The target was a bacterial type II toxin-antitoxin system RelE/ParE family toxin.

Target sequence: MKKIRAVFYKTTGGIEPVREFLKEHSAPDKRIVGADIATVEFGWPIGMPTCKPLGEGLWEVRSNISDGRIVRIIFCIINGQMILLHGFIKKDRKTPKVDLDLAKHRKKELQ

Starting antibody Fv, with heavy (HC) and light (LC) chains each numbered sequentially: VH: EVTLKESGPALVKPTQTLTLTCTFSGFSLSNDDISVGWIRQPPGKALEWLANIWWNDSKSYNPSLKNRLTISKDTSKNQVVLTMTNMDPVDTATYYCARTYEWVPDVWGQGTMVTVSS VL: DIQMTQSPSSLSASVGDRVTITCLASEDIEDYVAWYQQKPGKAPKLLIYAADTLQSGVPSRFSGSGSGTDYTLTISSLQPEDFATYYCQQYYTLPLTFGGGTKVEIK

This is the structural model for those sequences.
């Protein structure tokens, strides 16, 4: 059984930003990201060097996809749900403030 | 006020199993970002991480000691229990439990000294 | 495993001195560094996390800096109560690992 369940954050207008972000990628790349998300769902919080804390109850899962790119998905956990807040691409860098602030805002809406 | 307190035997003979209990107050393991962990420190030496346990019973162990360690919890009693099998004199250390927020031990118990000798 | 090499292993300084302690990680740890103070016979106390974020209640004379593999704890004006051993810790990947410690002695 999954330890936590991934769900997409949804805006008030019904948009799921992480789902839309993932649609921009090829099927093989989406499968890699989906497998990494599932790894977090089944193994939370152990065995995940790709799952990093960001502070303030935020976490990041990273996926190595085609062309040396790294997909980063910021999530929080509320009531056993892994809520996927924001997705972006950055190579081997600390999470940018703009992406972190967006995720913080979305997390606050859920509380 | 967040507090943690370790309890268990001060003296253990080689090959015996050590059982340590961490009793905590001022927080619960219901917060998804908090875990309780164990860290030890041999006399005059550096700290060594042992294990953590989370609200959903997920566990992480130091791989170098994984076959000797078991961590468990009793949420109703605010307790976390560590067992370590096949104790050896090199395992002599002060054992700490700590509240851990996003993998950072931010509040520590006072520690309990465990001596392993014949 | 990520090795944390701490230097110096010990130092002596006078009250009011600026003290700098360095921690070198065996690989890029992306600022996932915490610093602890431990006085004799006591548990460690968290000072800094995320490389440069001061824990609540910690005096502002303590600061952290660095990036990549190189991280530094600085005490801007050493006080008598700062006599202690200091440890760095990485939490970039498991197992969590600590530096060997730096003992700060007041002259």
């Amino acid at each position: 059984m999954k330890k936590i369940r991934a769900v997409f954050y949804k805006t008030t207008g019904g948009i799921e930003p992480v789902r839309e972000f993932l649609k921009e990628h090829s099927a093989p790349d989406k499968r890699i990201v989906g497998a990494d998300i599932a790894t977090v769902e089944f193994g939370w919080p152990i065995g995940m060097p790709t799952c990093k804390p960001l502070g303030e109850g935020l976490w990041e899962v990273r996926s190595n996809i085609s062309d040396g790119r790294i997909v980063r998905i910021i999530f929080c956990i509320i009531n056993g749900q892994m809520i996927l807040l924001h997705g972006f691409i950055k190579k081997d860098r600390k999470t940018p403030k703009v992406d972190l602030d967006l995720a913080k805002h979305r997390k606050k809406e859920l509380q | 006020e967040v507090t943690l307190k370790e309890s268990g035997p001060a003296l253990v003979k080689p090959t015996q199993t050590l059982t340590l209990t961490c009793t905590f107050s001022g927080f619960s393991l219901s917060n998804d970002d908090i875990s309780v962990g164990w860290i030890r420190q041999p006399p005059g030496k550096a700290l060594e991480w042992l294990a953590n346990i989370w609200w959903n019973d997920s566990k992480s162990y130091n791989p170098s000691l994984k076959n000797r360690l078991t961590i468990s919890k009793d949420t109703s009693k605010n307790q976390v229990v560590l067992t370590m099998t096949n104790m050896d004199p090199v395992d002599t250390a002060t054992y700490y439990c700590a509240r851990t927020y996003e993998w950072v031990p931010d509040v520590w118990g006072q520690g309990t000294m465990v001596t392993v000798s014949s | 495993d990520i090795q944390m090499t701490q230097s110096p292993s010990s130092l002596s300084a006078s009250v009011g001195d600026r003290v700098t302690i360095t921690c070198l990680a065996s690989e890029d740890i992306e600022d996932y560094v915490a610093w602890y103070q431990q006085k004799p016979g006591k548990a460690p106390k968290l000072l800094i996390y995320a490389a440069d974020t001061l824990q609540s209640g910690v005096p502002s004379r303590f600061s952290g800096s660095g990036s990549g593999t190189d991280y530094t704890l600085t005490i801007s004006s050493l006080q008598p109560e700062d006599f202690a051993t200091y440890y760095c810790q990485q939490y970039y990947t498991l197992p969590l690992t600590f530096g060997g410690g730096t003992k700060v002695e007041i002259k």

The structures and binding effects described here may be plausible, but all were computed rather than measured.

## Variant 1: LC Y32D

In the starting design, the first parent, LC Y32 of CDR-L1 lay against target K52 and P53 and hydrogen-bonded to the P53 backbone. Aspartate was predicted to weaken binding greatly. The complex could not be modelled reliably, but a short, charged side chain probably made a poor partner for the nonpolar proline ring.

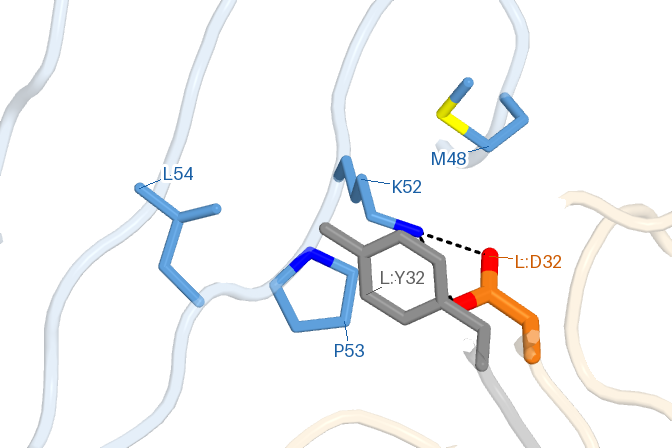
LC Y32D near target K52 and P53, with the old side chain gray, the new one orange and target residues blue. The close-ups each come from a single predicted structure, whose polar contacts are dashed; some don't hold up in repeat predictions, and the text doesn't count them.

## Variant 2: HC S58Y

HC S58, in CDR-H2, hydrogen-bonded to the backbone of target W44 and touched P45. Mutation to tyrosine was computed to be highly unfavorable. No dependable binding geometry emerged; the ring may have been too bulky so near the target backbone.

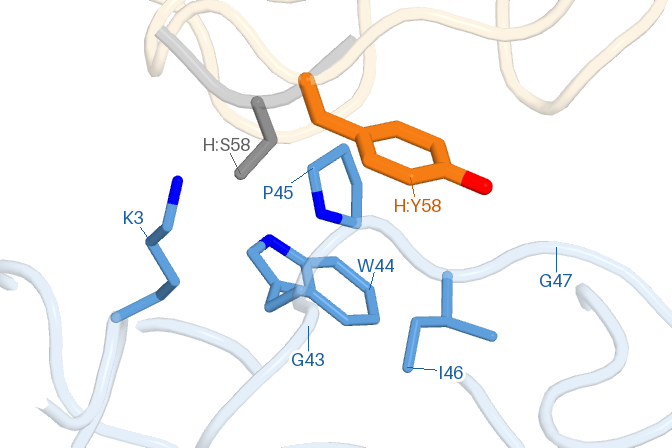
HC S58Y beside target W44 and P45.

## Variant 3: HC E102Q

In CDR-H3, HC E102 contacted target P53, G55 and W59, with hydrogen bonds to the G55 and G57 backbone. The glutamine variant was predicted to bind far more tightly and became the parent.

Glutamine kept the packing and bonded to the backbone of target G55 and L58. Elsewhere, HC N56 gained a hydrogen bond to the target K3 backbone, and HC S60 lost contact with target I46. An amide can donate hydrogen bonds to backbone carbonyls and costs less to bury than a carboxylate, which likely suited this loop.

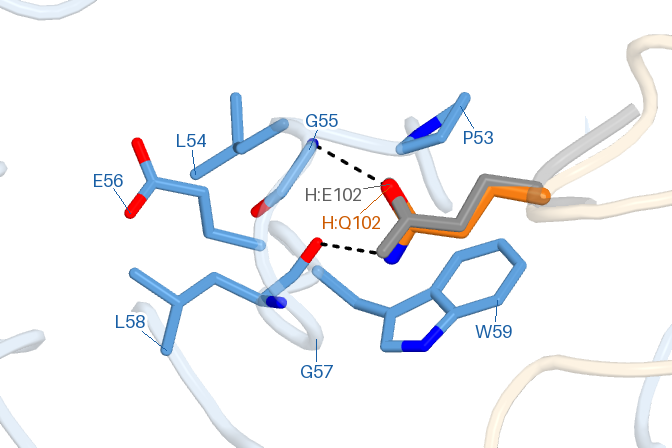
HC E102Q with target P53 through W59.

## Variant 4: HC N31T

HC N31 of CDR-H1 rested against target N79. Threonine left predicted binding about the same, and the parent was kept. The new residue made no lasting contact, suggesting that the original one contributed little.

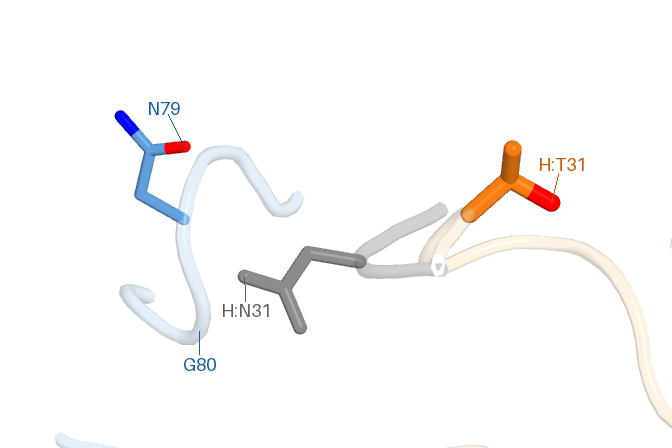
HC N31T near target N79 and G80.

## Variant 5: HC Q102D

HC Q102 bonded to the backbone of target G55 and L58 while touching P53, G55 and W59. With aspartate there, the antibody was predicted to bind much more weakly. Its placement was uncertain, but restoring the negative charge on a shorter side chain plausibly disrupted those hydrogen bonds.

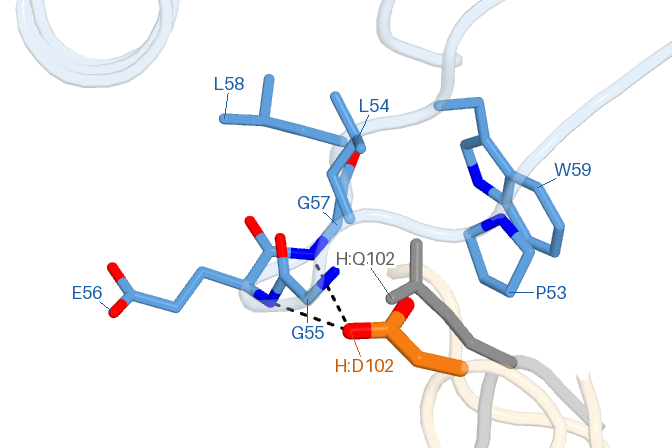
HC Q102D with target G55, L58 and W59.

## Variant 6: HC S60Y

HC S60, in CDR-H2, only grazed target P45. Tyrosine was computed to be roughly neutral and was not retained. It packed against P45 and bonded to its backbone, while HC Q102 added bonds to the target E56 and G57 backbone. HC N56 switched its bond from target K3 to W44, and HC W103 lost contact with target P45. Gains and losses may have cancelled.

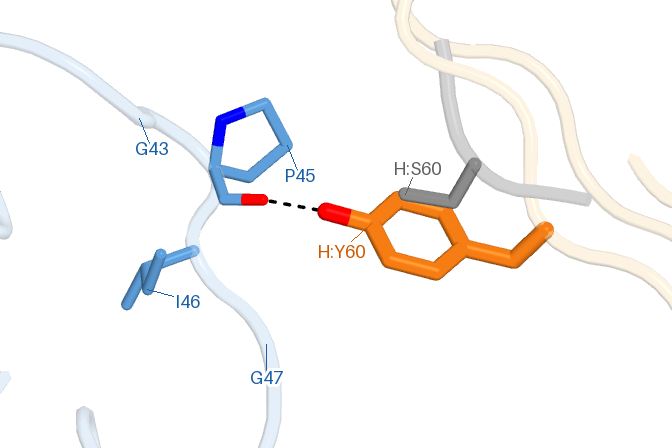
HC S60Y beside target P45 and I46.

## Variant 7: LC Y91L

LC Y91 of CDR-L3 leaned on target P53. The leucine variant was predicted to bind about as well as the parent, which stayed in place. Leucine found no stable partner, while LC E30 gained a salt bridge to target K52. Either the ring mattered little or the bridge compensated.

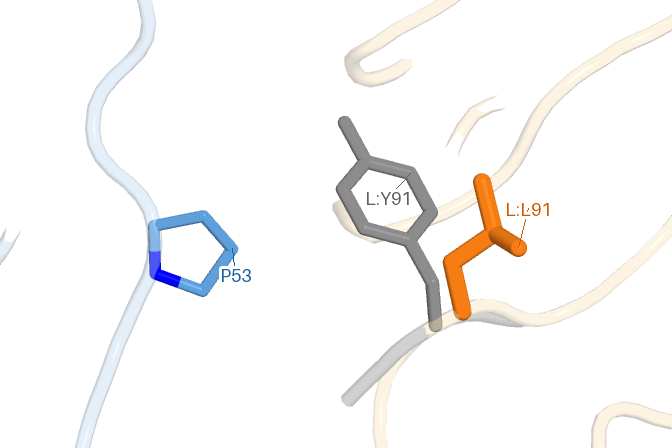
LC Y91L near target P53.

## Variant 8: HC N31D

HC N31, which touched target N79, was changed to aspartate. The mutation had little computed effect and was not carried forward. Like threonine, aspartate lost the contact, again suggesting that it was dispensable. A salt bridge between LC E30 and target K52 appeared here too.

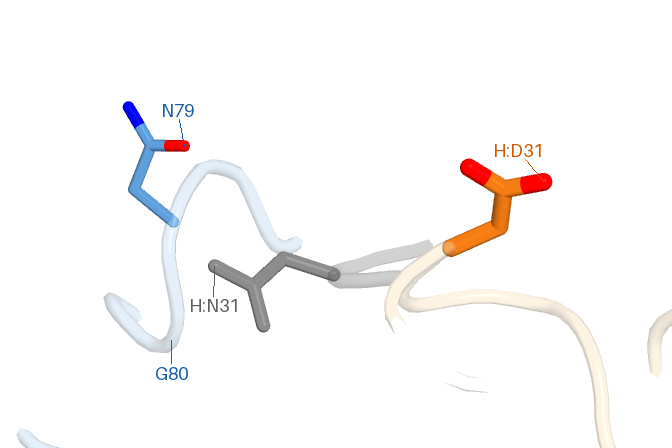
HC N31D near target N79 and G80.

## Variant 9: HC Q102L

Leucine replaced HC Q102, the hydrogen-bonding partner of target G55 and L58. This was computed to be strongly unfavorable, and no trustworthy model of the complex resulted. Leucine is uncharged but its side chain cannot hydrogen-bond, so glutamine's advantage probably required the amide as well as neutrality.

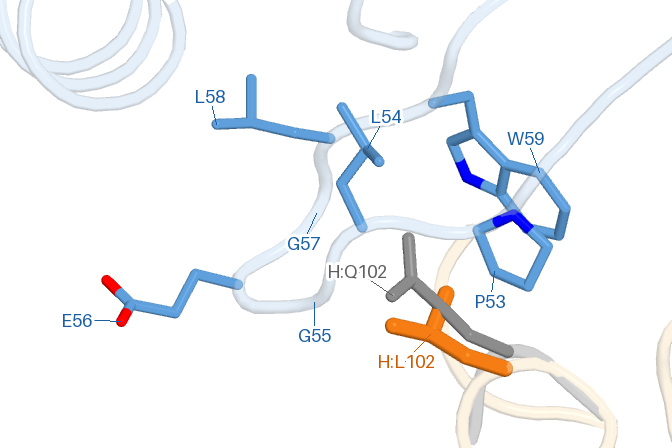
HC Q102L with target G55, L58 and W59.

## Variant 10: LC D52Q

LC D52, in CDR-L2, had no persistent contact with the target. Glutamine was predicted neither to strengthen nor to weaken binding appreciably, so the parent stood. It too stayed unengaged, presumably too far out to matter.

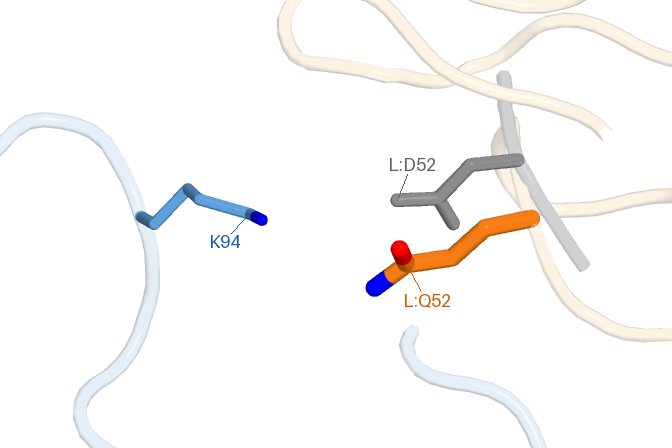
LC D52Q with target K94.

## Variant 11: HC D32E

HC D32 of CDR-H1 just brushed target I77. Glutamate was predicted to strengthen binding, and this variant became the parent. It packed against target I77 and I78 and hydrogen-bonded to the backbone of N79 and G80. With the charge unchanged, the extra methylene likely supplied the reach needed to meet that loop.

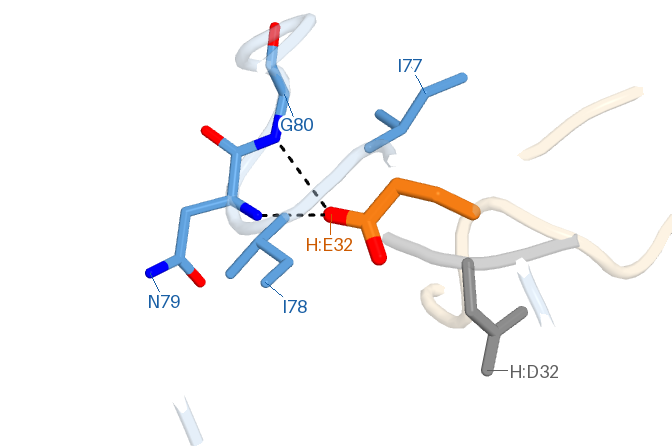
HC D32E beside target I77 through G80.

## Variant 12: LC T53N

LC T53, in CDR-L2, lacked a regular partner on the target. Asparagine was computed to be essentially neutral and was not adopted. It formed no stable contact either, consistent with this loop lying outside the main interface.

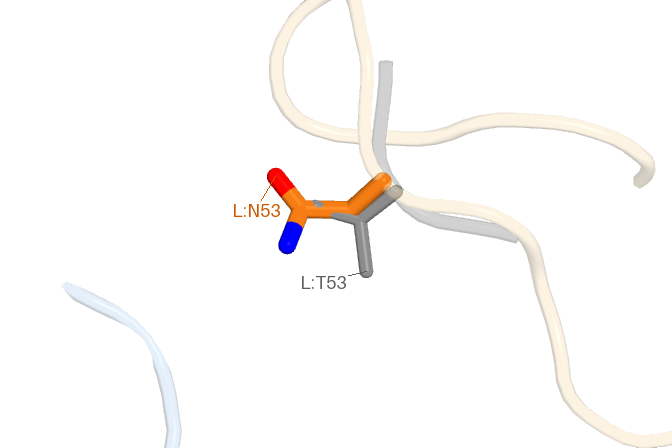
LC T53N, with no target residue close enough to be drawn.

## Variant 13: LC Y32I

In the current parent, LC Y32 contacted target M48, K52 and P53 and bonded to the P53 backbone. The isoleucine variant was predicted to bind more tightly and took over as parent.

Isoleucine kept only the packing on K52 and P53. LC Y92 gained a backbone-to-backbone hydrogen bond with target M48, and HC Q102 traded its contact with target P53 for bonds to the E56 and G57 backbone. A smaller hydrophobic residue may have let neighboring loops settle closer. Together with the aspartate result, this suggested that nonpolar packing mattered more here than tyrosine's hydrogen bond.

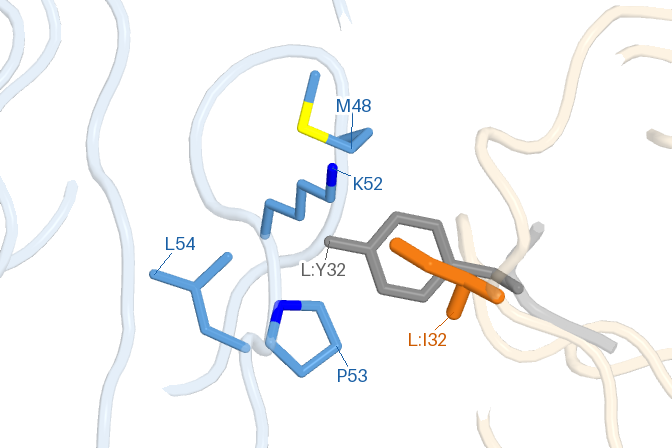
LC Y32I near target M48, K52 and P53.

## Variant 14: LC E30Q

LC E30, in CDR-L1, formed salt bridges with target K52, R62 and R93 and also lay along R93. Glutamine was computed to be unfavorable. The packing survived, but all three bridges disappeared, as did a hydrogen bond from LC T93 to the target M48 backbone. This basic patch apparently called for a negative charge.

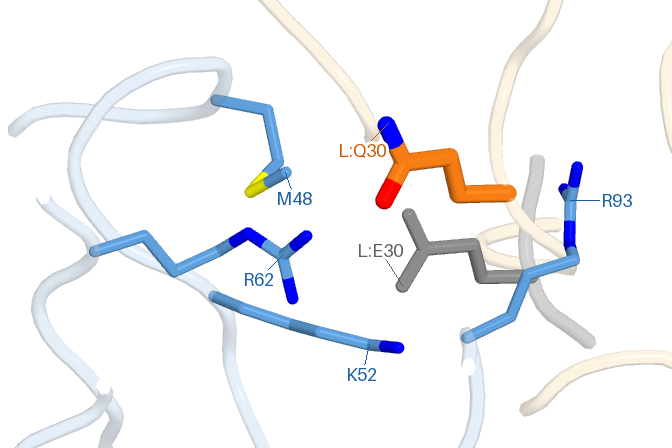
LC E30Q with target K52, R62 and R93.

## Variant 15: HC W54Y

HC W54 of CDR-H2 sat against target P45. With tyrosine, predicted binding was about unchanged, and the parent was retained. The smaller ring still met P45, so either aromatic seemed adequate. HC W103 shifted from target P45 to I46, G47 and P53, perhaps offsetting the loss of the HC D33 hydrogen bond to target W59 and the LC I32 contact with target P53.

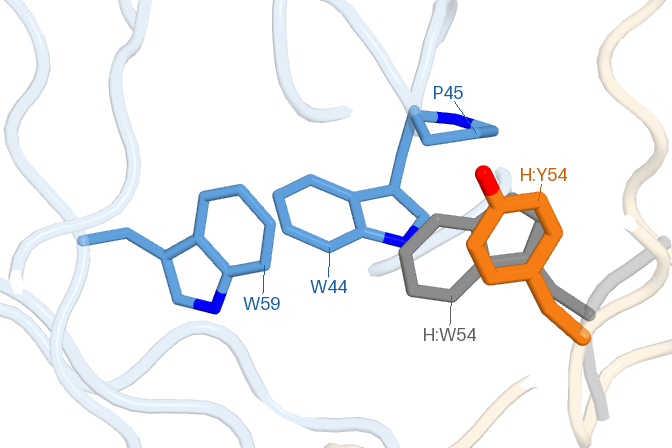
HC W54Y near target W44, P45 and W59.

## The final design

The best design was variant 13, carrying HC E102Q, HC D32E and LC Y32I. It was predicted to bind far more tightly than the start.

Final sequence: VH: EVTLKESGPALVKPTQTLTLTCTFSGFSLSNEDISVGWIRQPPGKALEWLANIWWNDSKSYNPSLKNRLTISKDTSKNQVVLTMTNMDPVDTATYYCARTYQWVPDVWGQGTMVTVSS VL: DIQMTQSPSSLSASVGDRVTITCLASEDIEDIVAWYQQKPGKAPKLLIYAADTLQSGVPSRFSGSGSGTDYTLTISSLQPEDFATYYCQQYYTLPLTFGGGTKVEIK

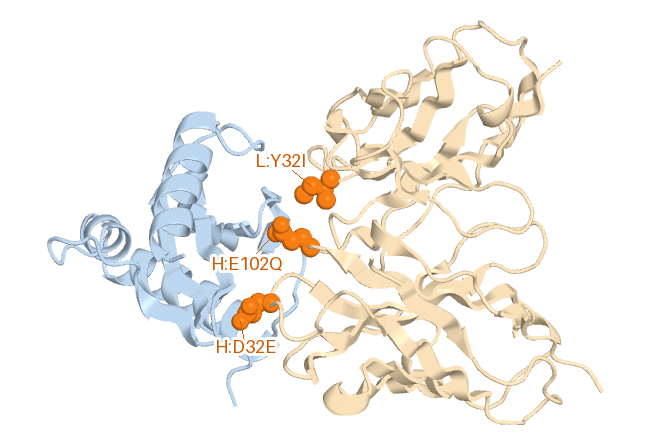
The final complex, with the target pale blue, the binder pale orange and side chains that differ from the start as orange spheres.

## What the predictions favored

Along the target's loops, the predictions favored polar side chains long enough to reach the backbone: glutamine at HC 102 for target G55 through L58, and glutamate at HC 32 for target N79 and G80. The basic patch favored an acid at LC 30, flanked in the model by LC D28 and D31, which paired with target R93 and K94. The same glutamate-to-glutamine mutation thus had opposite computed effects when facing backbone and when facing positive charges.

Nonpolar packing centered on two target prolines. Isoleucine at LC 32 suited P53 best among the residues tried, and either tryptophan or tyrosine at HC 54 served for P45.

The predictions argued against an acid or leucine at HC 102, aspartate at LC 32, a bulky ring in place of HC S58, and loss of the charge at LC 30. The mutations tried at HC 31 and 60 and at LC 52, 53 and 91 made little computed difference.